# Editing a minibinder against ribosomal protein uL18

The target is large ribosomal subunit protein uL18 from the TACK group.

Target sequence: MAKQYIQIFRRRREGKTNYHVRKKILLSKLPFLVIRIANKNAMLQLVKAEIEGDKVISSVHTKQLQKFGWPFSRKNTPACYLAGLMLGLRAKDKINSDIIVYMGISPYISGTRATAVIKGLLDSGLNVRVNPETLPDEERIRGEHIAEYAKKLKATDPSLYNKRFSNYIREGFNVEDMPKIFEEIKQKIIANGGWPK

Starting binder: HHHLTDEEIEEIMERKRELSRMMQRYVAELDRLGEMLGYGSSEMSDEETVDEYERVGRKNERALDEFLRLKERLENN

This is the structural model for those sequences.
Amino acid sequence: MAKQYIQIFRRRREGKTNYHVRKKILLSKLPFLVIRIANKNAMLQLVKAEIEGDKVISSVHTKQLQKFGWPFSRKNTPACYLAGLMLGLRAKDKINSDIIVYMGISPYISGTRATAVIKGLLDSGLNVRVNPETLPDEERIRGEHIAEYAKKLKATDPSLYNKRFSNYIREGFNVEDMPKIFEEIKQKIIANGGWPK
Amino acid sequence: HHHLTDEEIEEIMERKRELSRMMQRYVAELDRLGEMLGYGSSEMSDEETVDEYERVGRKNERALDEFLRLKERLENN
């Protein structure tokens, strides 16, 4: 694979698990967040270790954002936030404790995308152990940085704009509208408790 | 609140083991469906795959709810 390799969290993989990390999780008895990056998507899980084996409390795939109408990248900062919000809303009645962020053996996740997921969990009403200074600001969460880039590119190099965003344009979406679409999708996620109808 | 008999305890423990095996199967299926969606192998409708991901997720949630209720019964007896 020439690009970023996405590895599913290997909580069930035997013999290669970092026993020190696993021991800390078991001793804490706290649920933990798992983030897995795929080629075009991410999968998020809240997991609690039990003697009978790990139990997945909630599982979200960013492809599910399309069911809410999200038309853009499913691995960008806004998508990661929305997926974290979905994950937390689905789990909020099952978790009364802090949540540990587990970055274990996952090969790739940017700090900003991981903290966007965490911010989504926090906004769902869950308690996550995180340094709040690492959380992305609202501009990045809403995709305003991406929208401004798209606006500038459209003005200065329209050929590259059309080439880079051709799939979205063909489907009738402008990247510069990302903050508006983000807010619309966020409200749908909240209204449905994190589940697509 | 009535105390559980030895037979009731054994039955609850067996049901918990069954639910644990079910959830293991559901999580394996979620991982498989997630890989199908993540790697773009979508000769079948992605919509059908997402629908199945949702259905299996709901089955896992229901199994977890029962598992947690049984765990509480054993701990509170």

Every binding outcome and structure here comes from a computed prediction, not a measurement.

## Step 1: E35Q+Y53F+R58Q

From what the model says, E35Q+Y53F+R58Q likely diminishes binding. The edits remove a charge from each binder helix and a hydroxyl from the second. Neither this variant nor the starting design, our first template, docks reliably, so contacts cannot explain the drop.

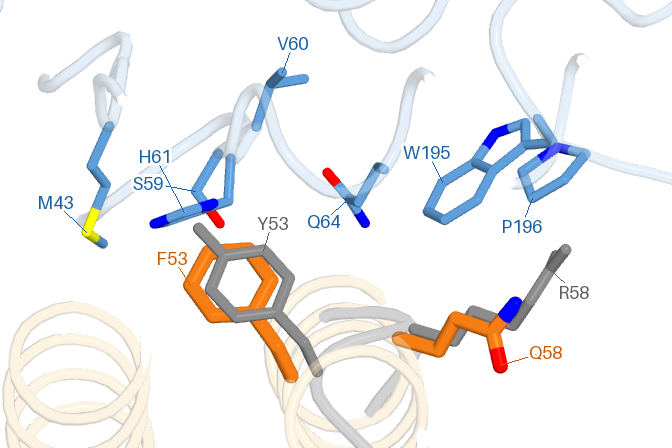
Y53F and R58Q near target M43, H61 and W195, with old side chains gray, new ones orange and target residues blue. Here and below, any dashes link polar atoms that lie close in one sampled model; only those that persist from model to model count as bonds in the text.

## Step 2: K16Q+E54N+K71E

Predicted binding verdict for K16Q+E54N+K71E: worsened. The binder loses a charge on each helix and has another reversed, and its placement stays uncertain.

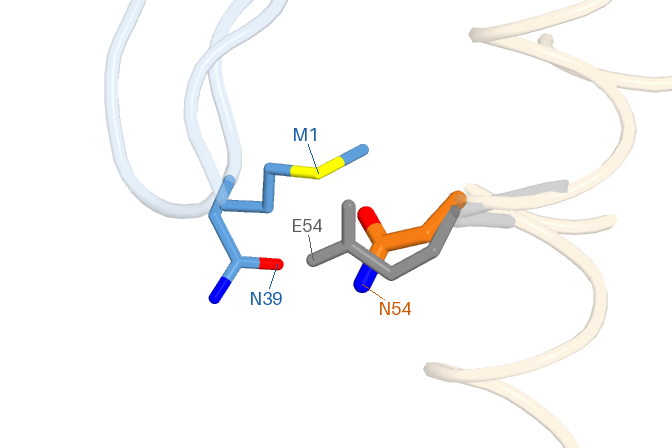
E54N with target M1 and N39, the old binder overlaid on the new pose.

## Step 3: D31E+E61R

So here's the deal with D31E+E61R: it is predicted to bind worse. An acid on helix 1 lengthens and one on helix 2 turns basic, again with no trustworthy pose to interpret.

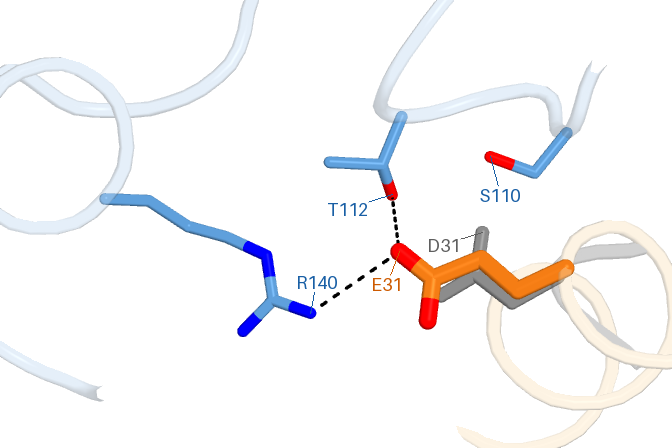
D31E with target S110, T112 and R140, the old binder overlaid on the new pose.

## Step 4: F67K

In our computational screen, F67K weakens binding. Trading an aromatic ring on helix 2 for a charge may remove useful greasy surface, though the docking is too uncertain to tell.

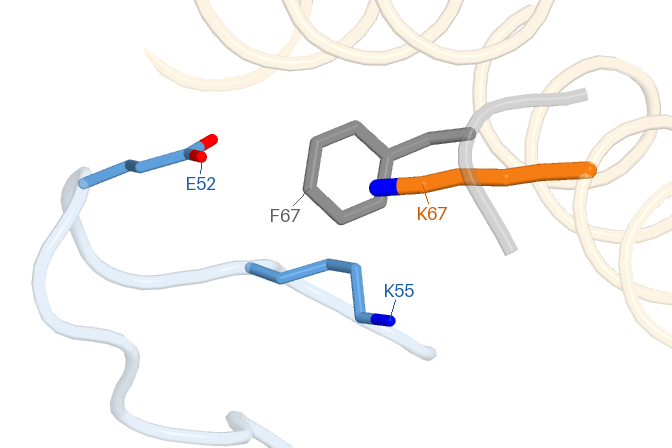
F67K with target E52 and K55.

## Step 5: E35H+E61N

The model suggests that E35H+E61N has little effect on binding. Removing an acid from each helix leaves the pose unresolved, and the starting design remains the template.

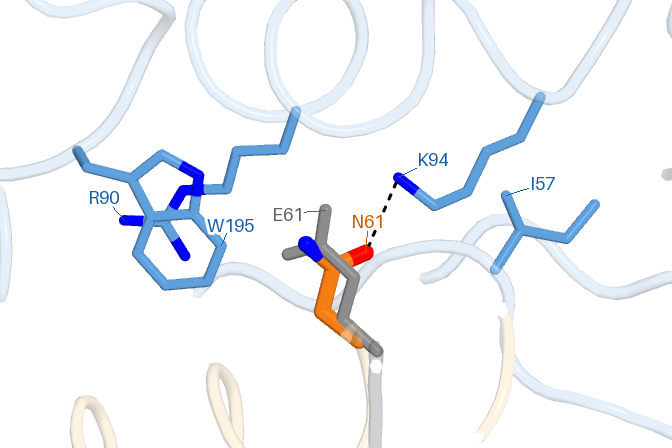
E61N with target I57, R90, K94 and W195.

## Step 6: D31N+Y53F+G57T

Predicted verdict for D31N+Y53F+G57T: binding improves. A well-defined pose appears. On helix 1, the binder's N31 hydrogen-bonds to target R36 and Q45. On helix 2, F53 lies against target M43, the S59–H61 stretch of strand and Q64, while T57 meets target W195.

Phenylalanine suits a close-packed site because it has no hydroxyl to satisfy, and threonine offers surface that glycine lacks. Still, no edit is isolated, and Y53F also featured in step 1's decline. All three enter the template.

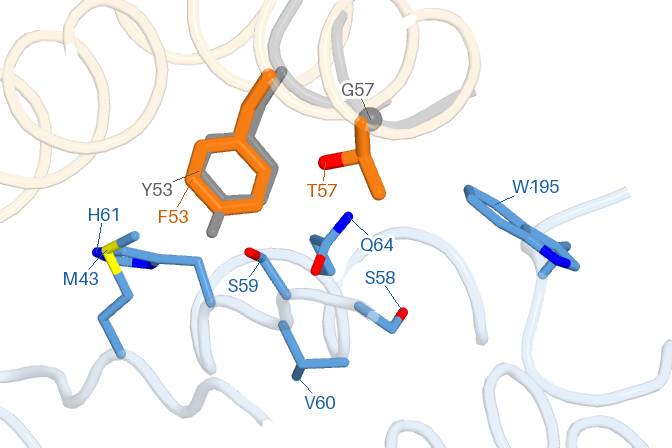
Y53F and G57T with target M43, S59, V60, H61, Q64 and W195.

## Step 7: G38S

Here's the deal with G38S: it is predicted to bind far better. The binder's G38, on helix 1, only grazes target A38 and H61, whereas serine hydrogen-bonds to H61. Next door, the backbone of binder L37 gains a hydrogen bond to target K63, and binder Y39 settles against target A38. One small polar side chain seems to secure this whole stretch, and S38 joins the template.

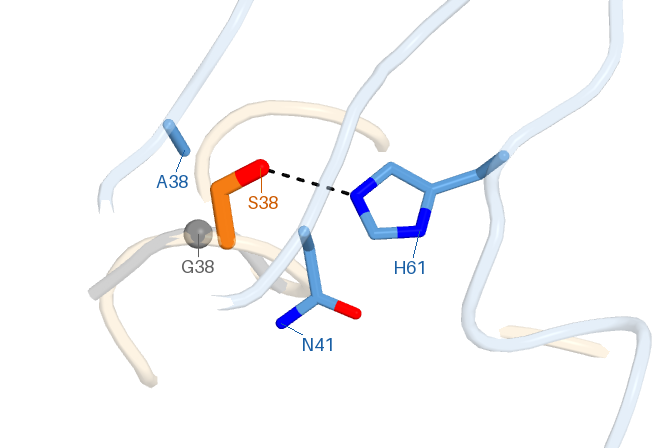
G38S with target A38, N41 and H61.

## Step 8: E54H

Our computational screen has E54H weakening binding. The template's E54, on helix 2, hydrogen-bonds to target Q64 and touches P196. Histidine keeps P196 and adds W195 but loses the hydrogen bond. The extra ring contact apparently cannot replace a well-placed carboxylate.

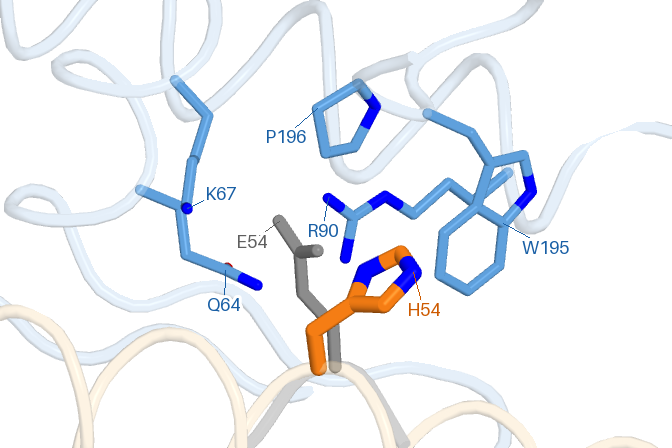
E54H with target Q64, K67, R90, W195 and P196.

## Step 9: L37Y

From what the model says, L37Y likely diminishes binding sharply. The binder's L37 rests against target H61 and K63, its backbone bonded to K63. With tyrosine, the pose is no longer dependable, perhaps because a long, rigid ring cannot fit where leucine does.

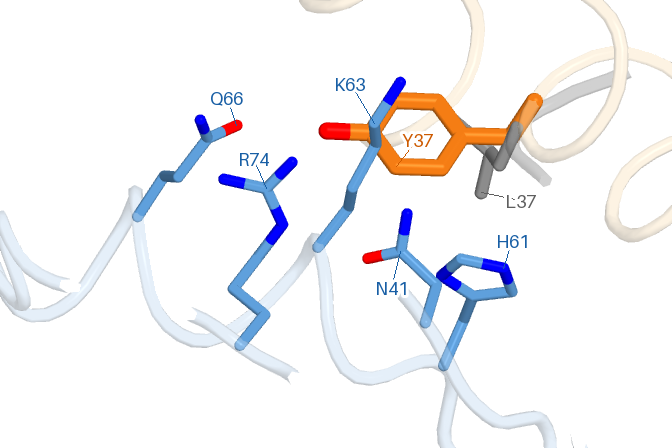
L37Y with target N41, H61, K63 and Q66, the variant overlaid on the template's pose.

## Step 10: E54K+D65L

Predicted binding verdict for E54K+D65L: much worse. Both helix 2 acids have target partners in the template: E54 hydrogen-bonds to Q64, and D65 forms a salt bridge with K94. Lysine cannot accept a hydrogen bond, leucine cannot pair with a charge, and the model loses a reliable pose. Either edit, or both, could be responsible.

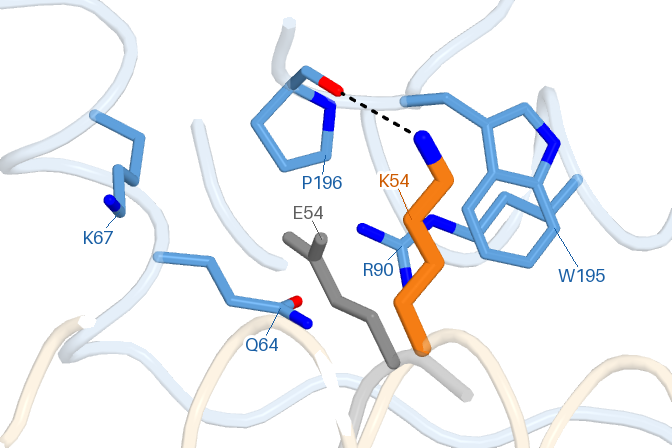
E54K with target Q64, K67, R90, W195 and P196.

## Step 11: G34Y

The deal with G34Y is that it is expected to bind far worse. The binder's G34, on helix 1, just brushes target M43 and H61, and tyrosine there leaves the binder without a clear placement. Glycine probably lets the helix approach closely, so light contact need not mean spare room.

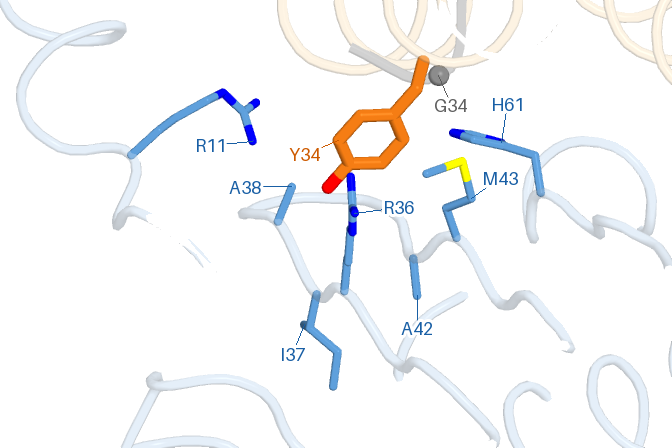
G34Y with target R36, A38, M43 and H61.

## Step 12: Q24A

In our computational screen, Q24A leaves binding about the same. The binder's Q24, on helix 1, only skims target E52, and alanine makes no lasting contact. The position looks peripheral, and the template keeps Q24.

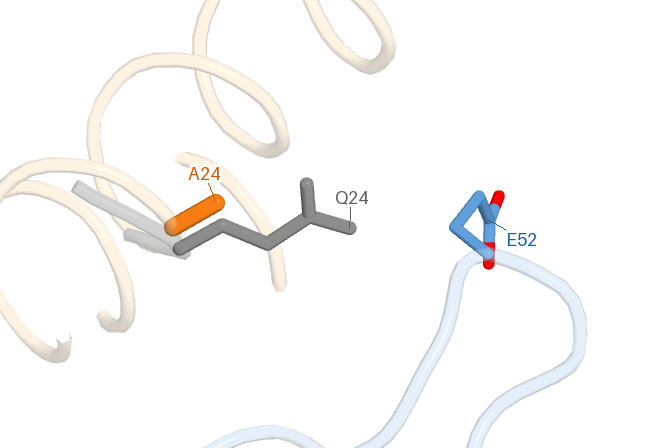
Q24A with target E52.

## Step 13: L30I+V50L

According to the model, L30I+V50L likely enhances binding. On helix 1, I30 keeps leucine's faint contacts with target M43 and S59 and adds one with Q45. On helix 2, L50 lies against target K63, Q64 and K67, just as valine does. Elsewhere, binder E54 gains a salt bridge with target K67, while binder E61 loses a hydrogen bond to target S58 and binder L64 leaves target K55.

Leucine may cover the lysines' greasy stems better and is more at home in a helix than valine, but the contacts single out neither edit. Both enter the template.

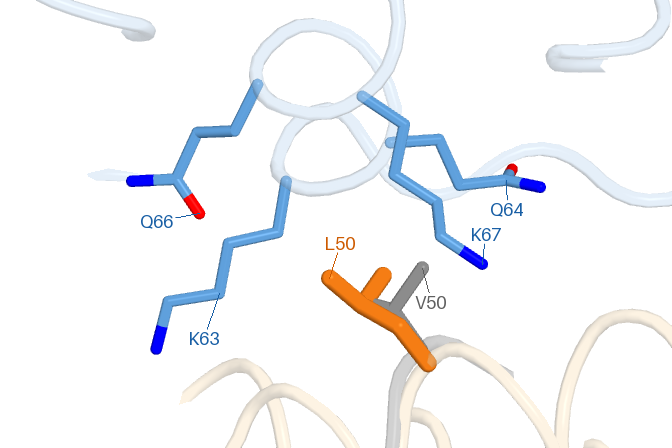
V50L with target K63, Q64, Q66 and K67.

## Step 14: T57F

Predicted verdict for T57F: binding is much worse. Like threonine, phenylalanine touches target W195, and it also reaches S58 and S59. Its neighbours pay, however: binder F53 loses target S59 and V60, and binder E61 loses W195. The ring plausibly wedges helix 2 away from the surface.

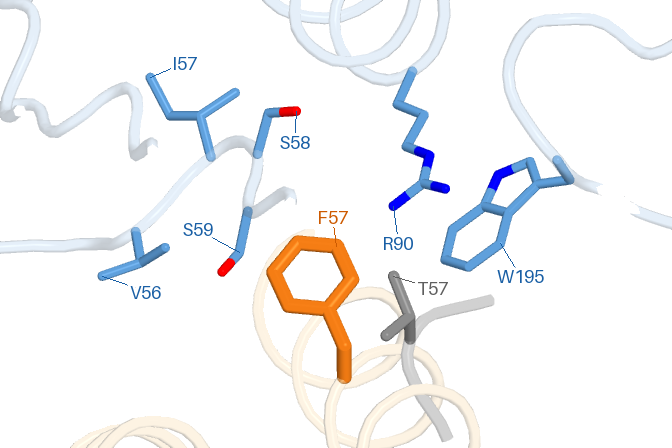
T57F with target S58, S59, R90 and W195.

## Step 15: R58H

So here's the deal with R58H: it is predicted to bind about the same. Arginine and histidine both lean on target W195 from helix 2, suggesting that either flat group will do. R58 stays in the template.

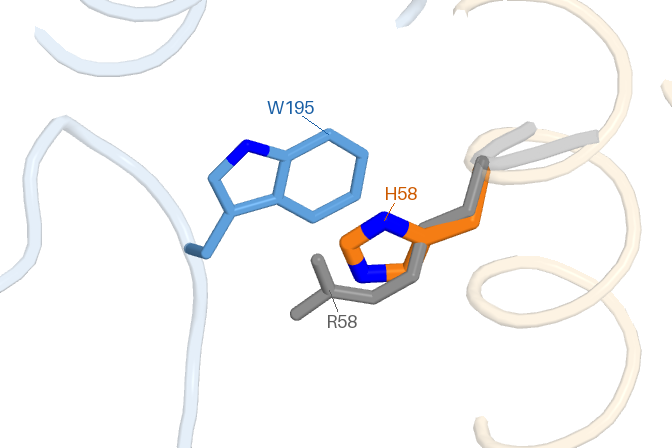
R58H with target W195.

## Step 16: K16L+E61A

Our computational screen has K16L+E61A strengthening binding. On helix 1, K16's salt bridge with target E52 gives way to L16's light touch on I51. On helix 2, A61 keeps the contact with target W195 but gives up E61's salt bridge with R90.

The pose shifts. Binder E54 switches its salt bridge from target K67 to R90, binder R17 meets target E52, and binder R58 hydrogen-bonds to the backbone of target P196. Binder S20 loses its bond to the target's E52 backbone, and binder F53 leaves target S59. The gain may come from this reseating, though neither edit is tested alone. Both are kept.

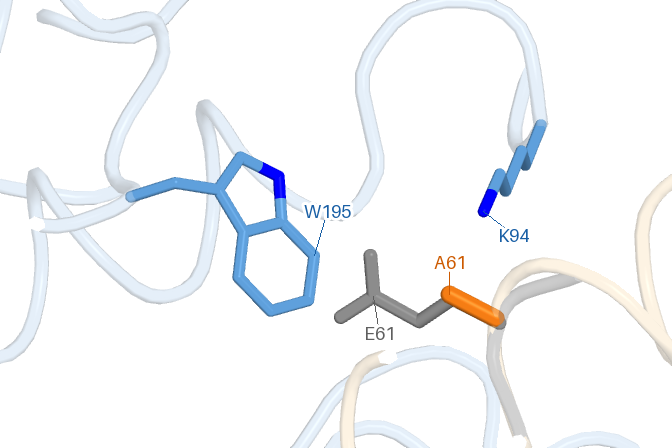
E61A with target K94 and W195, the old binder overlaid on the new pose.

## What this target wants

The best design carries K16L+L30I+D31N+G38S+V50L+Y53F+G57T+E61A. It docks confidently and is predicted to bind far better than the start.

Final binder: HHHLTDEEIEEIMERLRELSRMMQRYVAEINRLGEMLSYGSSEMSDEETLDEFERVTRKNARALDEFLRLKERLENN

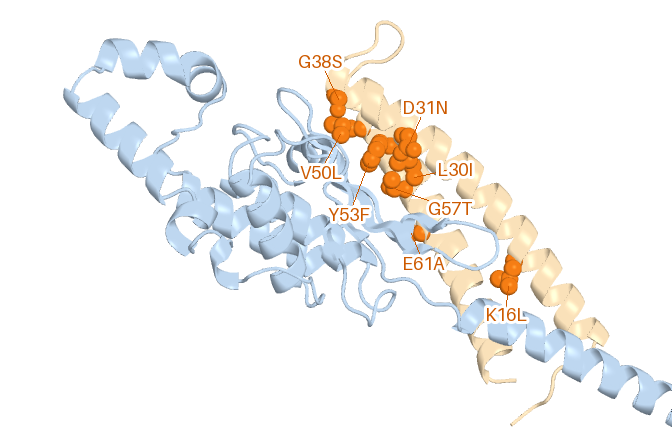
The final complex, target pale blue and binder pale orange, with side chains that differ from the start as orange spheres.

On binder helix 1, the predictions favor a close fit around target H61: glycine at 34, leucine at 37 and a small hydrogen-bonding serine at 38, the clearest single gain. The binder's N31 adds a polar link to target Q45.

On helix 2, they favor hydrophobic L50 and F53 around target Q64, and compact T57 and A61 against target W195, though these all arrive in combined edits. Binder F67 covers target E50, I51 and K55. Acids meet the target's basic residues, with binder D46, D51, E54 and D65 pairing with K63, K67, R90 and K94 respectively. Of these, only E54 is tested alone.

Binder position 24 tolerates alanine, and 58 tolerates histidine. The predictions argue against replacing the acid at 54 and, above all, against large aromatic rings at 34, 37 or 57.